# Editing a nanobody against a DUF3888 protein

## The starting design

The starting design was a 115-residue nanobody directed at a DUF3888 domain-containing protein from Paenibacillus lycopersici.

Target sequence: MLLLLLLPHMEHELAKGYADVLKSPPMLYPYYVDVVNTERLNGFRGFSLRIVLDAVPTVGPHIAVGEDKFTFDISPIADVKLVRYEHVKGPDPSSFPPNYKDLLK

Starting nanobody: QVQLQESGGGLVQPGGSLRLSCAASGSNFSEYILGWYRQPPGKQREWVATINRNGRTGYADSVKGRFAISRDNAKNTVYLQMNDLKPEDTAVYYCNANYGGSNSWGQGTQVTVSS

Predicted starting complex, target first:
Amino acid sequence: MLLLLLLPHMEHELAKGYADVLKSPPMLYPYYVDVVNTERLNGFRGFSLRIVLDAVPTVGPHIAVGEDKFTFDISPIADVKLVRYEHVKGPDPSSFPPNYKDLLK
Amino acid sequence: QVQLQESGGGLVQPGGSLRLSCAASGSNFSEYILGWYRQPPGKQREWVATINRNGRTGYADSVKGRFAISRDNAKNTVYLQMNDLKPEDTAVYYCNANYGGSNSWGQGTQVTVSS
Repeated sequence: MLLLLLLPHMEHELAKGYADVLKSPPMLYPYYVDVVNTERLNGFRGFSLRIVLDAVPTVGPHIAVGEDKFTFDISPIADVKLVRYEHVKGPDPSSFPPNYKDLLK
Repeated sequence: QVQLQESGGGLVQPGGSLRLSCAASGSNFSEYILGWYRQPPGKQREWVATINRNGRTGYADSVKGRFAISRDNAKNTVYLQMNDLKPEDTAVYYCNANYGGSNSWGQGTQVTVSS
């Protein structure tokens, strides 16, 4: 599945995007990622794939901390280009179980 | 704010089955990522299963192949079918709903697996 190709790129961006609010980088699991859209680029015989993903990063025992969107272009040789990263929401500290609030700065 | 209420817990013998239900009140149920967590006696809360908005699921290794999470958006309900139950599955089971990084939790339902 192409998601395994993208996870390292997404985790890299999430580490940067959450650096001011989390003590450690969040983790991203495949089942917390939705493919929102896919599009073929560049015609019939060769194409890049544009993929839009909605991700819910987590901390600790899979506690959701936010929602972020990614747009990637993937070339036929599996080169990955980040087209857009958007932090949509979160974190919401009041929604954490009591013993896990220490994960926030 | 969504409110969650679990039901279906109880006492069951090893090898038995239970189905947990979690009813949600409030709007936007179809937009939530839903999950089940559990807290065994004397341990911290641990993840069991997740179902995302499009029905994609994930399971902890300890329950994979025995438990099944499902959702019914028309009934605002998430389920956990638990088969081949073991004493190690004894815990309080919590329903979780997540929207935009904001988590809601149920009060929990006790599952006890004992001879």

Numbering runs sequentially along each chain and follows no antibody scheme. All structures and all gains or losses in binding were computed, and none was checked by experiment.

The nanobody used both its binding loops (CDRs) and its framework. CDR2 faced the target's Tyr31, Tyr32 and acidic Asp34, while Ile33 of CDR1 lay against the target's Tyr32 and Val56. Framework residues Tyr37, Trp47 and Trp105 covered the target loop from Pro61 to Ile63, and CDR3 reached the target's Ala64, Asp92 and Ser95.

Each variant carried one edit to the binder and was compared with the parent sequence, the best design up to that point.

## Asn98Ala

The Asn98Ala variant ranked higher and became the parent sequence. In CDR3, Asn98 had packed against the target's Ala64, whereas alanine only grazed it. Burying an amide without a hydrogen-bond partner is costly, so removing it may have outweighed the lost packing.

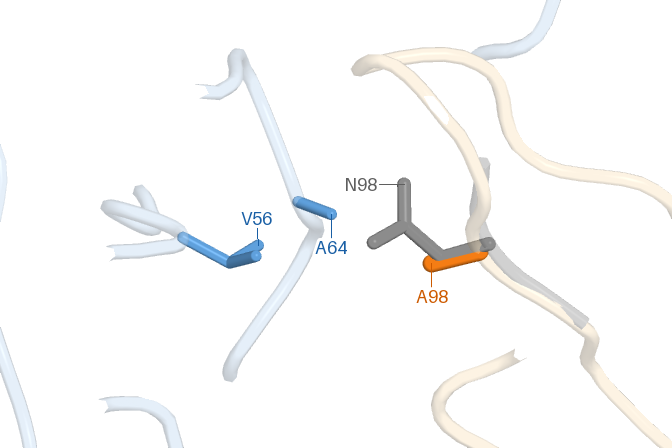
Asn98Ala beside target Val56 and Ala64, with the old side chain gray, the new one orange and target residues blue. In every panel, a dashed line is a polar contact in that particular model; only those that persist from model to model count as bonds in the text.

## Asn52Gln

Lengthening a CDR2 side chain with Asn52Gln gave a variant that ranked lower. Glutamine kept the hydrogen bond to the backbone of target Tyr31 but lost the one to target Asp34, and binder Arg56 lost its salt bridge to that aspartate. The extra methylene probably carried the amide out of position.

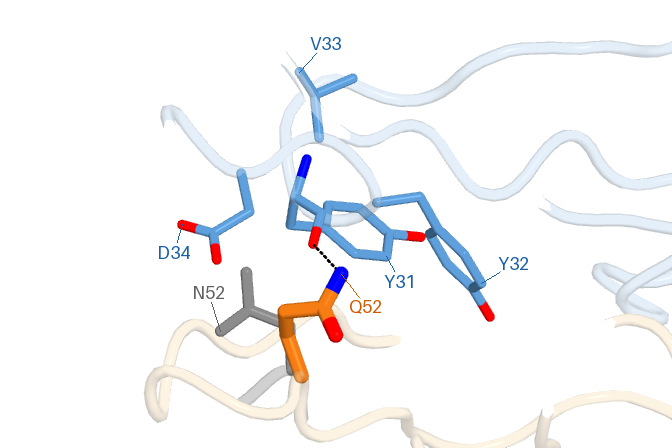
Asn52Gln with target Tyr31, Tyr32, Val33 and Asp34.

## Gly101Leu

Gly101Leu ranked far lower. This CDR3 glycine had lightly touched the target's Ala64 to Glu67 stretch, along with Asp92 and Ser95. The leucine variant could not be placed reliably on the target, so its contacts were uncertain. The site may have had no room for a large side chain.

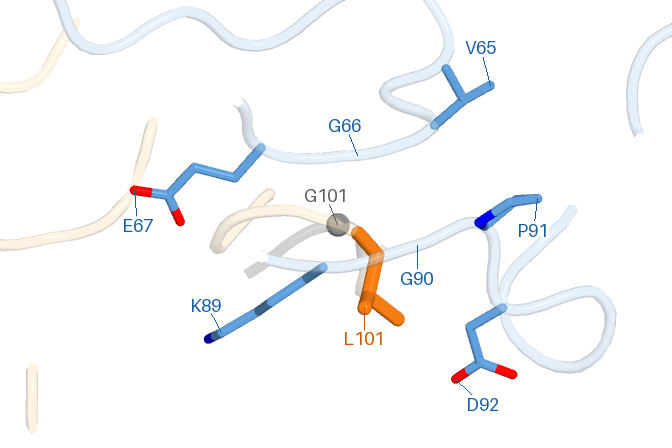
Gly101Leu amid target Val65 to Glu67 and Lys89 to Asp92.

## Ile33Leu

With Ile33Leu, in CDR1, the ranking was about the same, and the parent sequence stayed. Both isomers packed against the target's Tyr32 and Val56, suggesting that this hydrophobic patch accepted either shape. Binder Arg56 lost its bonds to target Val33 and Asp34 at little apparent cost.

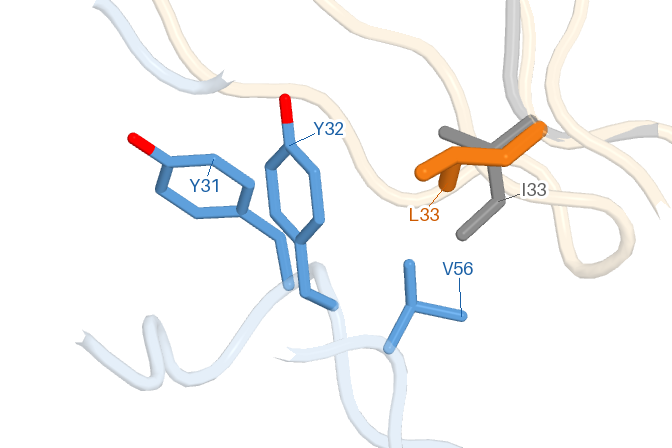
Ile33Leu with target Tyr31, Tyr32 and Val56.

## Ser102Thr

Ser102Thr ranked about level with the parent sequence and was not kept. Threonine preserved this CDR3 position's hydrogen bond and packing with target Asp92. A hydroxyl suits a carboxylate partner, and the added methyl seemed to offer nothing more.

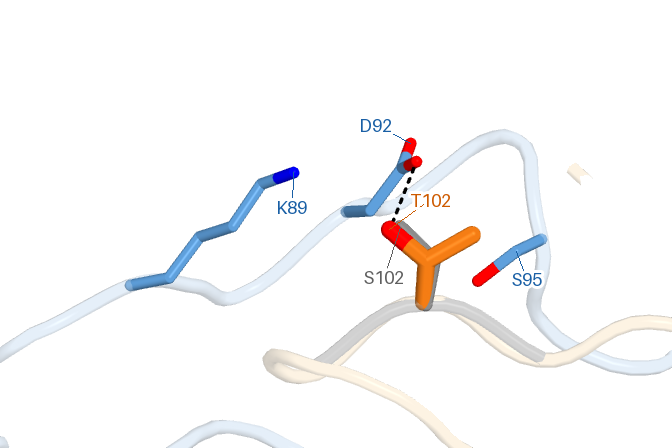
Ser102Thr with target Lys89, Asp92 and Ser95.

## Thr50Leu

The Thr50Leu variant, in CDR2, ranked lower. Leucine still packed against the target's Tyr31 and Tyr32, but it could not reproduce threonine's hydrogen bond to Tyr32. That loss was the likely cause, and a new backbone bond from binder Gly100 to target Glu67 did not compensate.

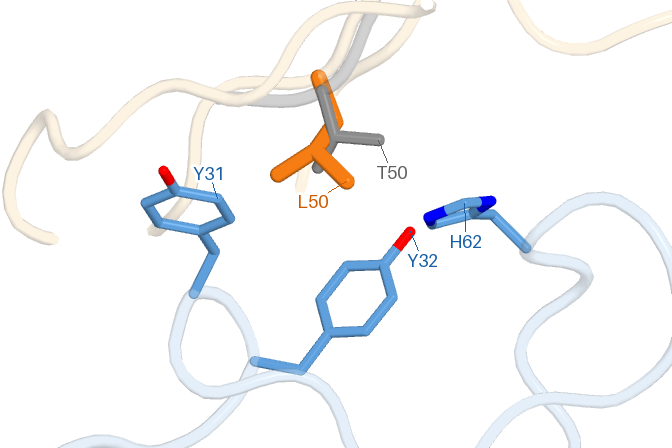
Thr50Leu with target Tyr31, Tyr32 and His62.

## Gly100Trp

Gly100Trp left the ranking essentially unchanged and was set aside. The CDR3 glycine had only brushed the target, while tryptophan packed against its Glu67, Val88 and Lys89. There was evidently room for a large ring, but added contact alone brought no predicted gain.

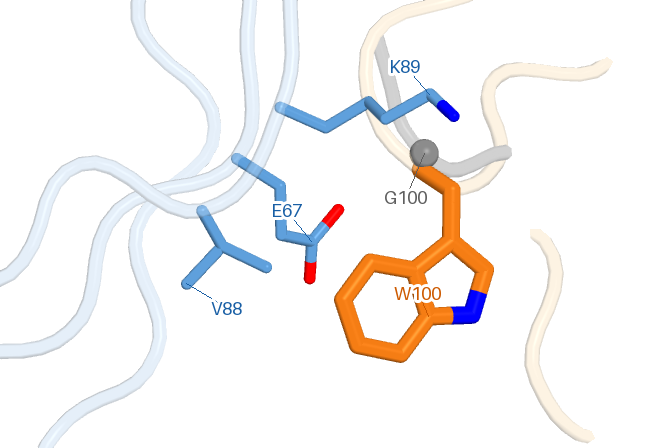
Gly100Trp with target Glu67, Val88 and Lys89.

## Tyr99Arg

Tyr99Arg ranked higher and was carried forward alongside Ala98. The CDR3 tyrosine had made no lasting target contact, and arginine just reached target Glu67. A positive charge near this acidic surface may have helped, although no salt bridge appeared.

CDR2 also rearranged. Binder Asn52 traded its hydrogen bond to the backbone of target Tyr31 for one to Val33, and binder Arg53 gained a backbone bond to target Asp34, while binder Asn54 and Arg56 lost hydrogen bonds. The contacts did not single out a cause.

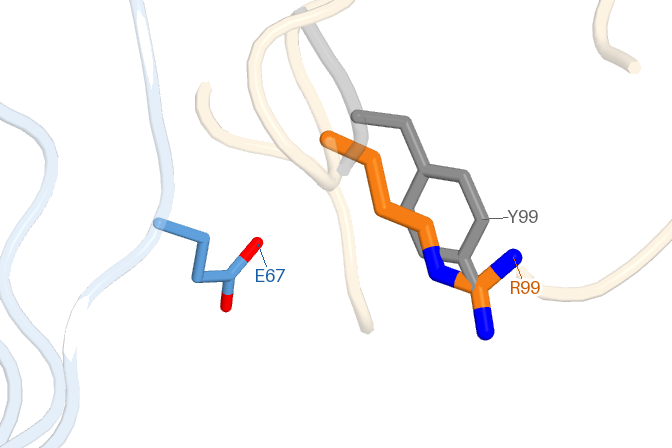
Tyr99Arg with target Glu67.

## Gly58Asp

Gly58Asp, in CDR2, ranked lower. Aspartate packed against target Tyr31, which glycine had scarcely touched, and binder Asn52 and Arg53 lost the contacts they had just gained. A carboxylate pressed against an aromatic ring sheds water with little in return, which may explain the drop.

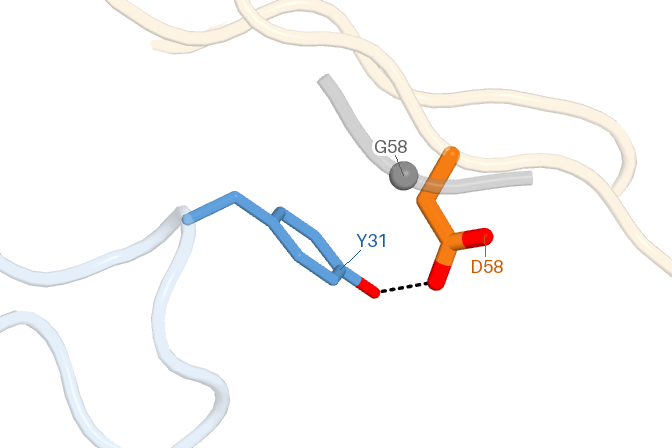
Gly58Asp with target Tyr31.

## Gly101Arg

The Gly101Arg variant ranked far lower. Arginine packed along the target's Lys89 to Asp92 but gave up glycine's light contact with Ala64 to Glu67, and it formed no salt bridge. As with leucine, bulk probably kept CDR3 from settling close to the target.

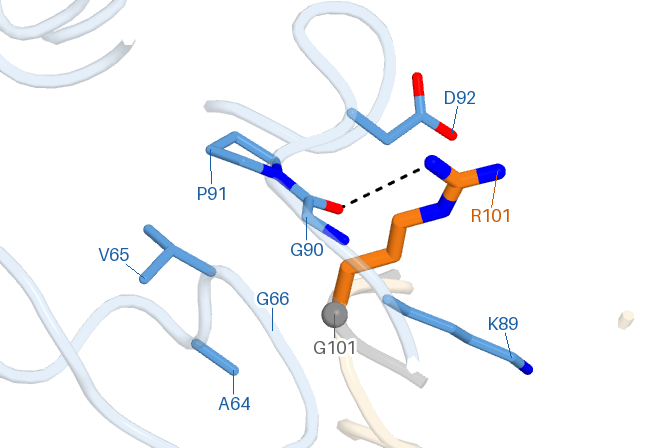
Gly101Arg amid target Ala64 to Gly66 and Lys89 to Asp92.

## Gly100Tyr

Gly100Tyr ranked higher, joining Ala98 and Arg99 in the parent sequence. Tyrosine kept the backbone hydrogen bond that glycine by then made to target Glu67, and added packing against the target's Glu67, Val88 and Lys89. Its ring could cover both the valine and the nonpolar stems of the charged residues.

Tryptophan had reached the same residues without benefit, but it lacked that backbone bond and was tried before Arg99 was present. Either ring shape or context could have made the difference.

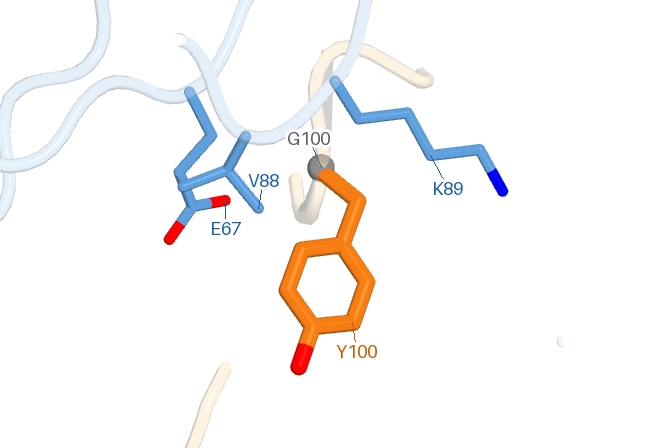
Gly100Tyr with target Glu67, Val88 and Lys89.

## Asn103His

Asn103His, in CDR3, ranked far lower. Histidine kept hydrogen bonds to target Ala64 and Ser95 through backbone atoms and added packing on Phe96 and Pro97, but lost asparagine's further bond to Ser95. In the framework, Tyr37 lost its bond to target His62, and Gln44 and Arg45 shifted toward target Asn99. The larger ring may have nudged this whole face out of register.

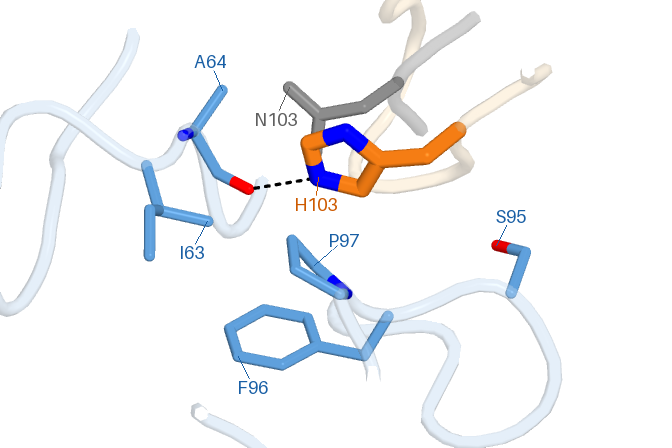
Asn103His with target Ile63, Ala64, Ser95, Phe96 and Pro97.

## Asn54Met

Asn54Met ranked lower than the parent sequence. The CDR2 asparagine had packed on target Asp34, bonded to it through its own backbone, and hydrogen-bonded to the backbone of target Val35. Methionine made only glancing contact with Asp34. This exposed strand edge appeared to suit a short polar side chain better.

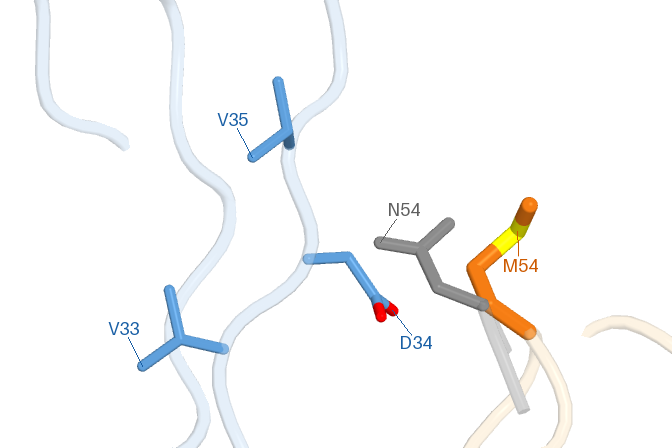
Asn54Met with target Val33, Asp34 and Val35.

## Ile33Lys

Ile33Lys produced a variant that ranked far lower. Lysine still lay against the target's Tyr32 and Val56, while binder Gln44, Arg45 and Thr50 lost packing contacts. Since leucine had been tolerated here, the likely problem was an unpaired charge on a hydrophobic patch.

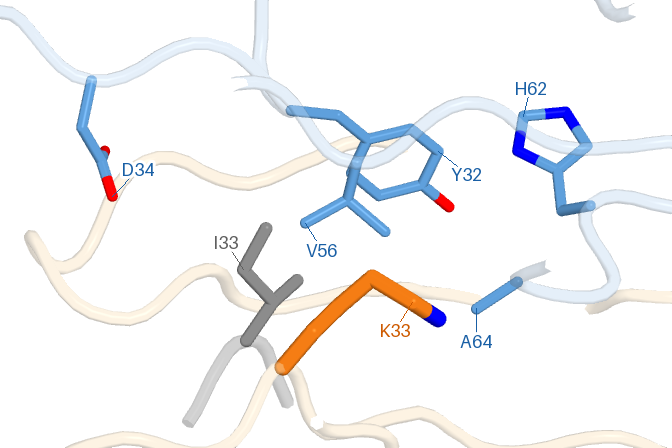
Ile33Lys with target Tyr32, Asp34, Val56, His62 and Ala64.

## Gly101Arg with Tyr100 present

Tried on the parent sequence that now held Tyr100, Gly101Arg ranked far lower. Arginine packed on the target's Val65, Gly90 and Asp92 and made hydrogen bonds to Gly90 and Ser95. However, binder Tyr37 and Arg45 lost their packing on target Ile63 and Pro97. The new bonds apparently came at the expense of the wider fit.

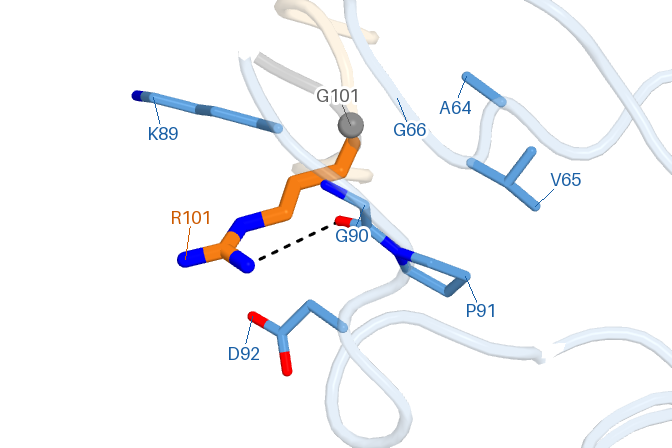
Gly101Arg amid target Ala64 to Gly66 and Lys89 to Asp92.

## Gly101Tyr

Gly101Tyr ranked far lower. The ring packed on the target's Gly66 and Lys89 to Asp92, but glycine's contacts with Ala64, Val65, Glu67 and Ser95 disappeared, as did several CDR2 contacts. Aliphatic, charged and aromatic replacements had all fared badly, pointing to size or to a backbone shape that favored glycine.

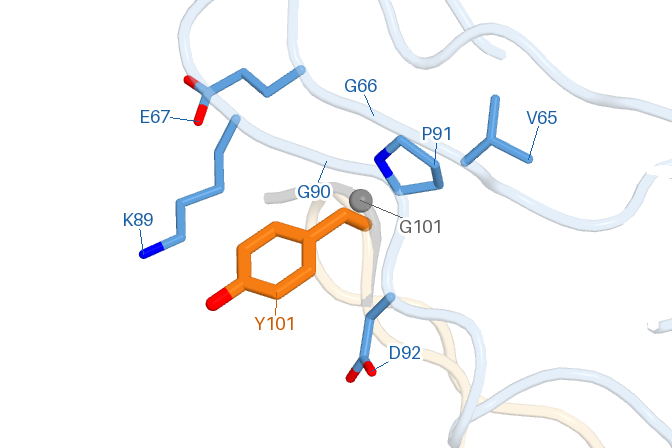
Gly101Tyr amid target Val65 to Glu67 and Lys89 to Asp92.

## Arg53Asp

Reversing a CDR2 charge with Arg53Asp gave a variant that ranked lower. Arginine had formed salt bridges with the target's Asp34, Asp54 and Glu67. Aspartate lost these and put a negative charge near Asp34, where repulsion would be expected. Binder Arg99 picked up a salt bridge to target Asp54, but this did not restore the ranking.

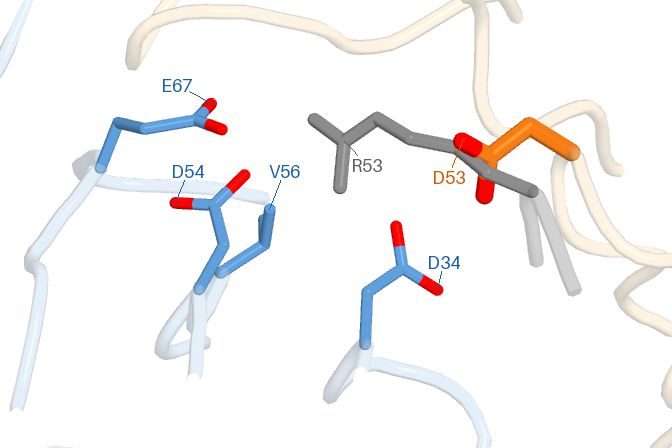
Arg53Asp with target Asp34, Asp54, Val56 and Glu67.

## Asn54Tyr

The Asn54Tyr variant ranked lower. Tyrosine packed on target Asp34 but lost asparagine's hydrogen bonds to Asp34 and Val35, and neighboring binder Asn52 lost its bond to target Val33. Together with methionine, this suggested that bulk could not replace the polar contacts along this strand.

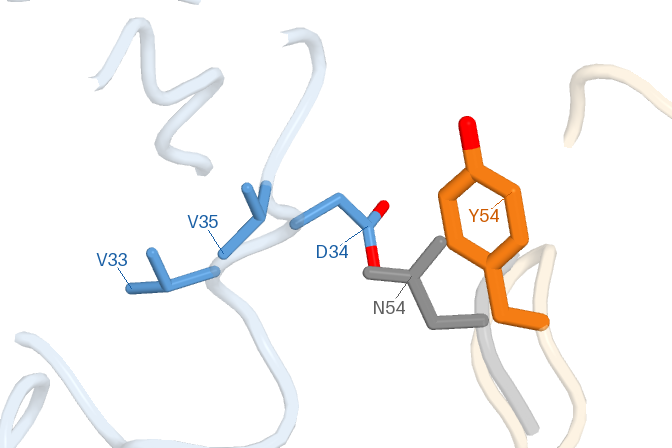
Asn54Tyr with target Val33, Asp34 and Val35.

## The final design

The best design combined Asn98Ala, Tyr99Arg and Gly100Tyr, all in CDR3. It ranked far higher than the starting design, and its interface was predicted with confidence.

Final nanobody: QVQLQESGGGLVQPGGSLRLSCAASGSNFSEYILGWYRQPPGKQREWVATINRNGRTGYADSVKGRFAISRDNAKNTVYLQMNDLKPEDTAVYYCNAARYGSNSWGQGTQVTVSS

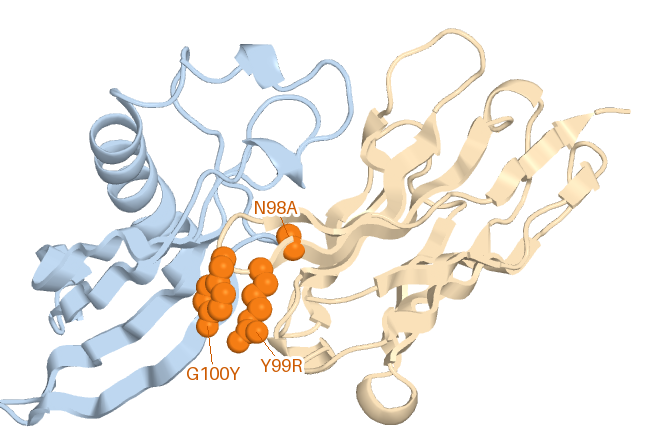
The final complex, with the target pale blue, the binder pale orange and the side chains that differ from the start as orange spheres.

## What this target wants from a binder

In CDR2, the predictions favored short polar residues along the target's Tyr31 to Val35: Thr50 for its hydroxyl, and Asn52 and Asn54 for their compact amides. They favored a positive Arg53 facing the target's Asp34, Asp54 and Glu67. In CDR1, position 33 suited isoleucine or leucine against the target's Tyr32 and Val56.

In CDR3, the predictions favored a small Ala98, a positive Arg99, and Tyr100 lying across the target's Glu67, Val88 and Lys89. They also favored glycine at 101, serine or threonine at 102 for target Asp92, and Asn103 for target Ala64 and Ser95. Framework residues Tyr37, Gln44, Arg45, Trp47 and Trp105 completed the modelled interface, though none was edited.

The predictions argued most strongly against a large side chain at binder position 101, histidine at 103 and lysine at 33. They also disfavored aspartate at 53 or 58, and larger replacements at 50, 52 or 54.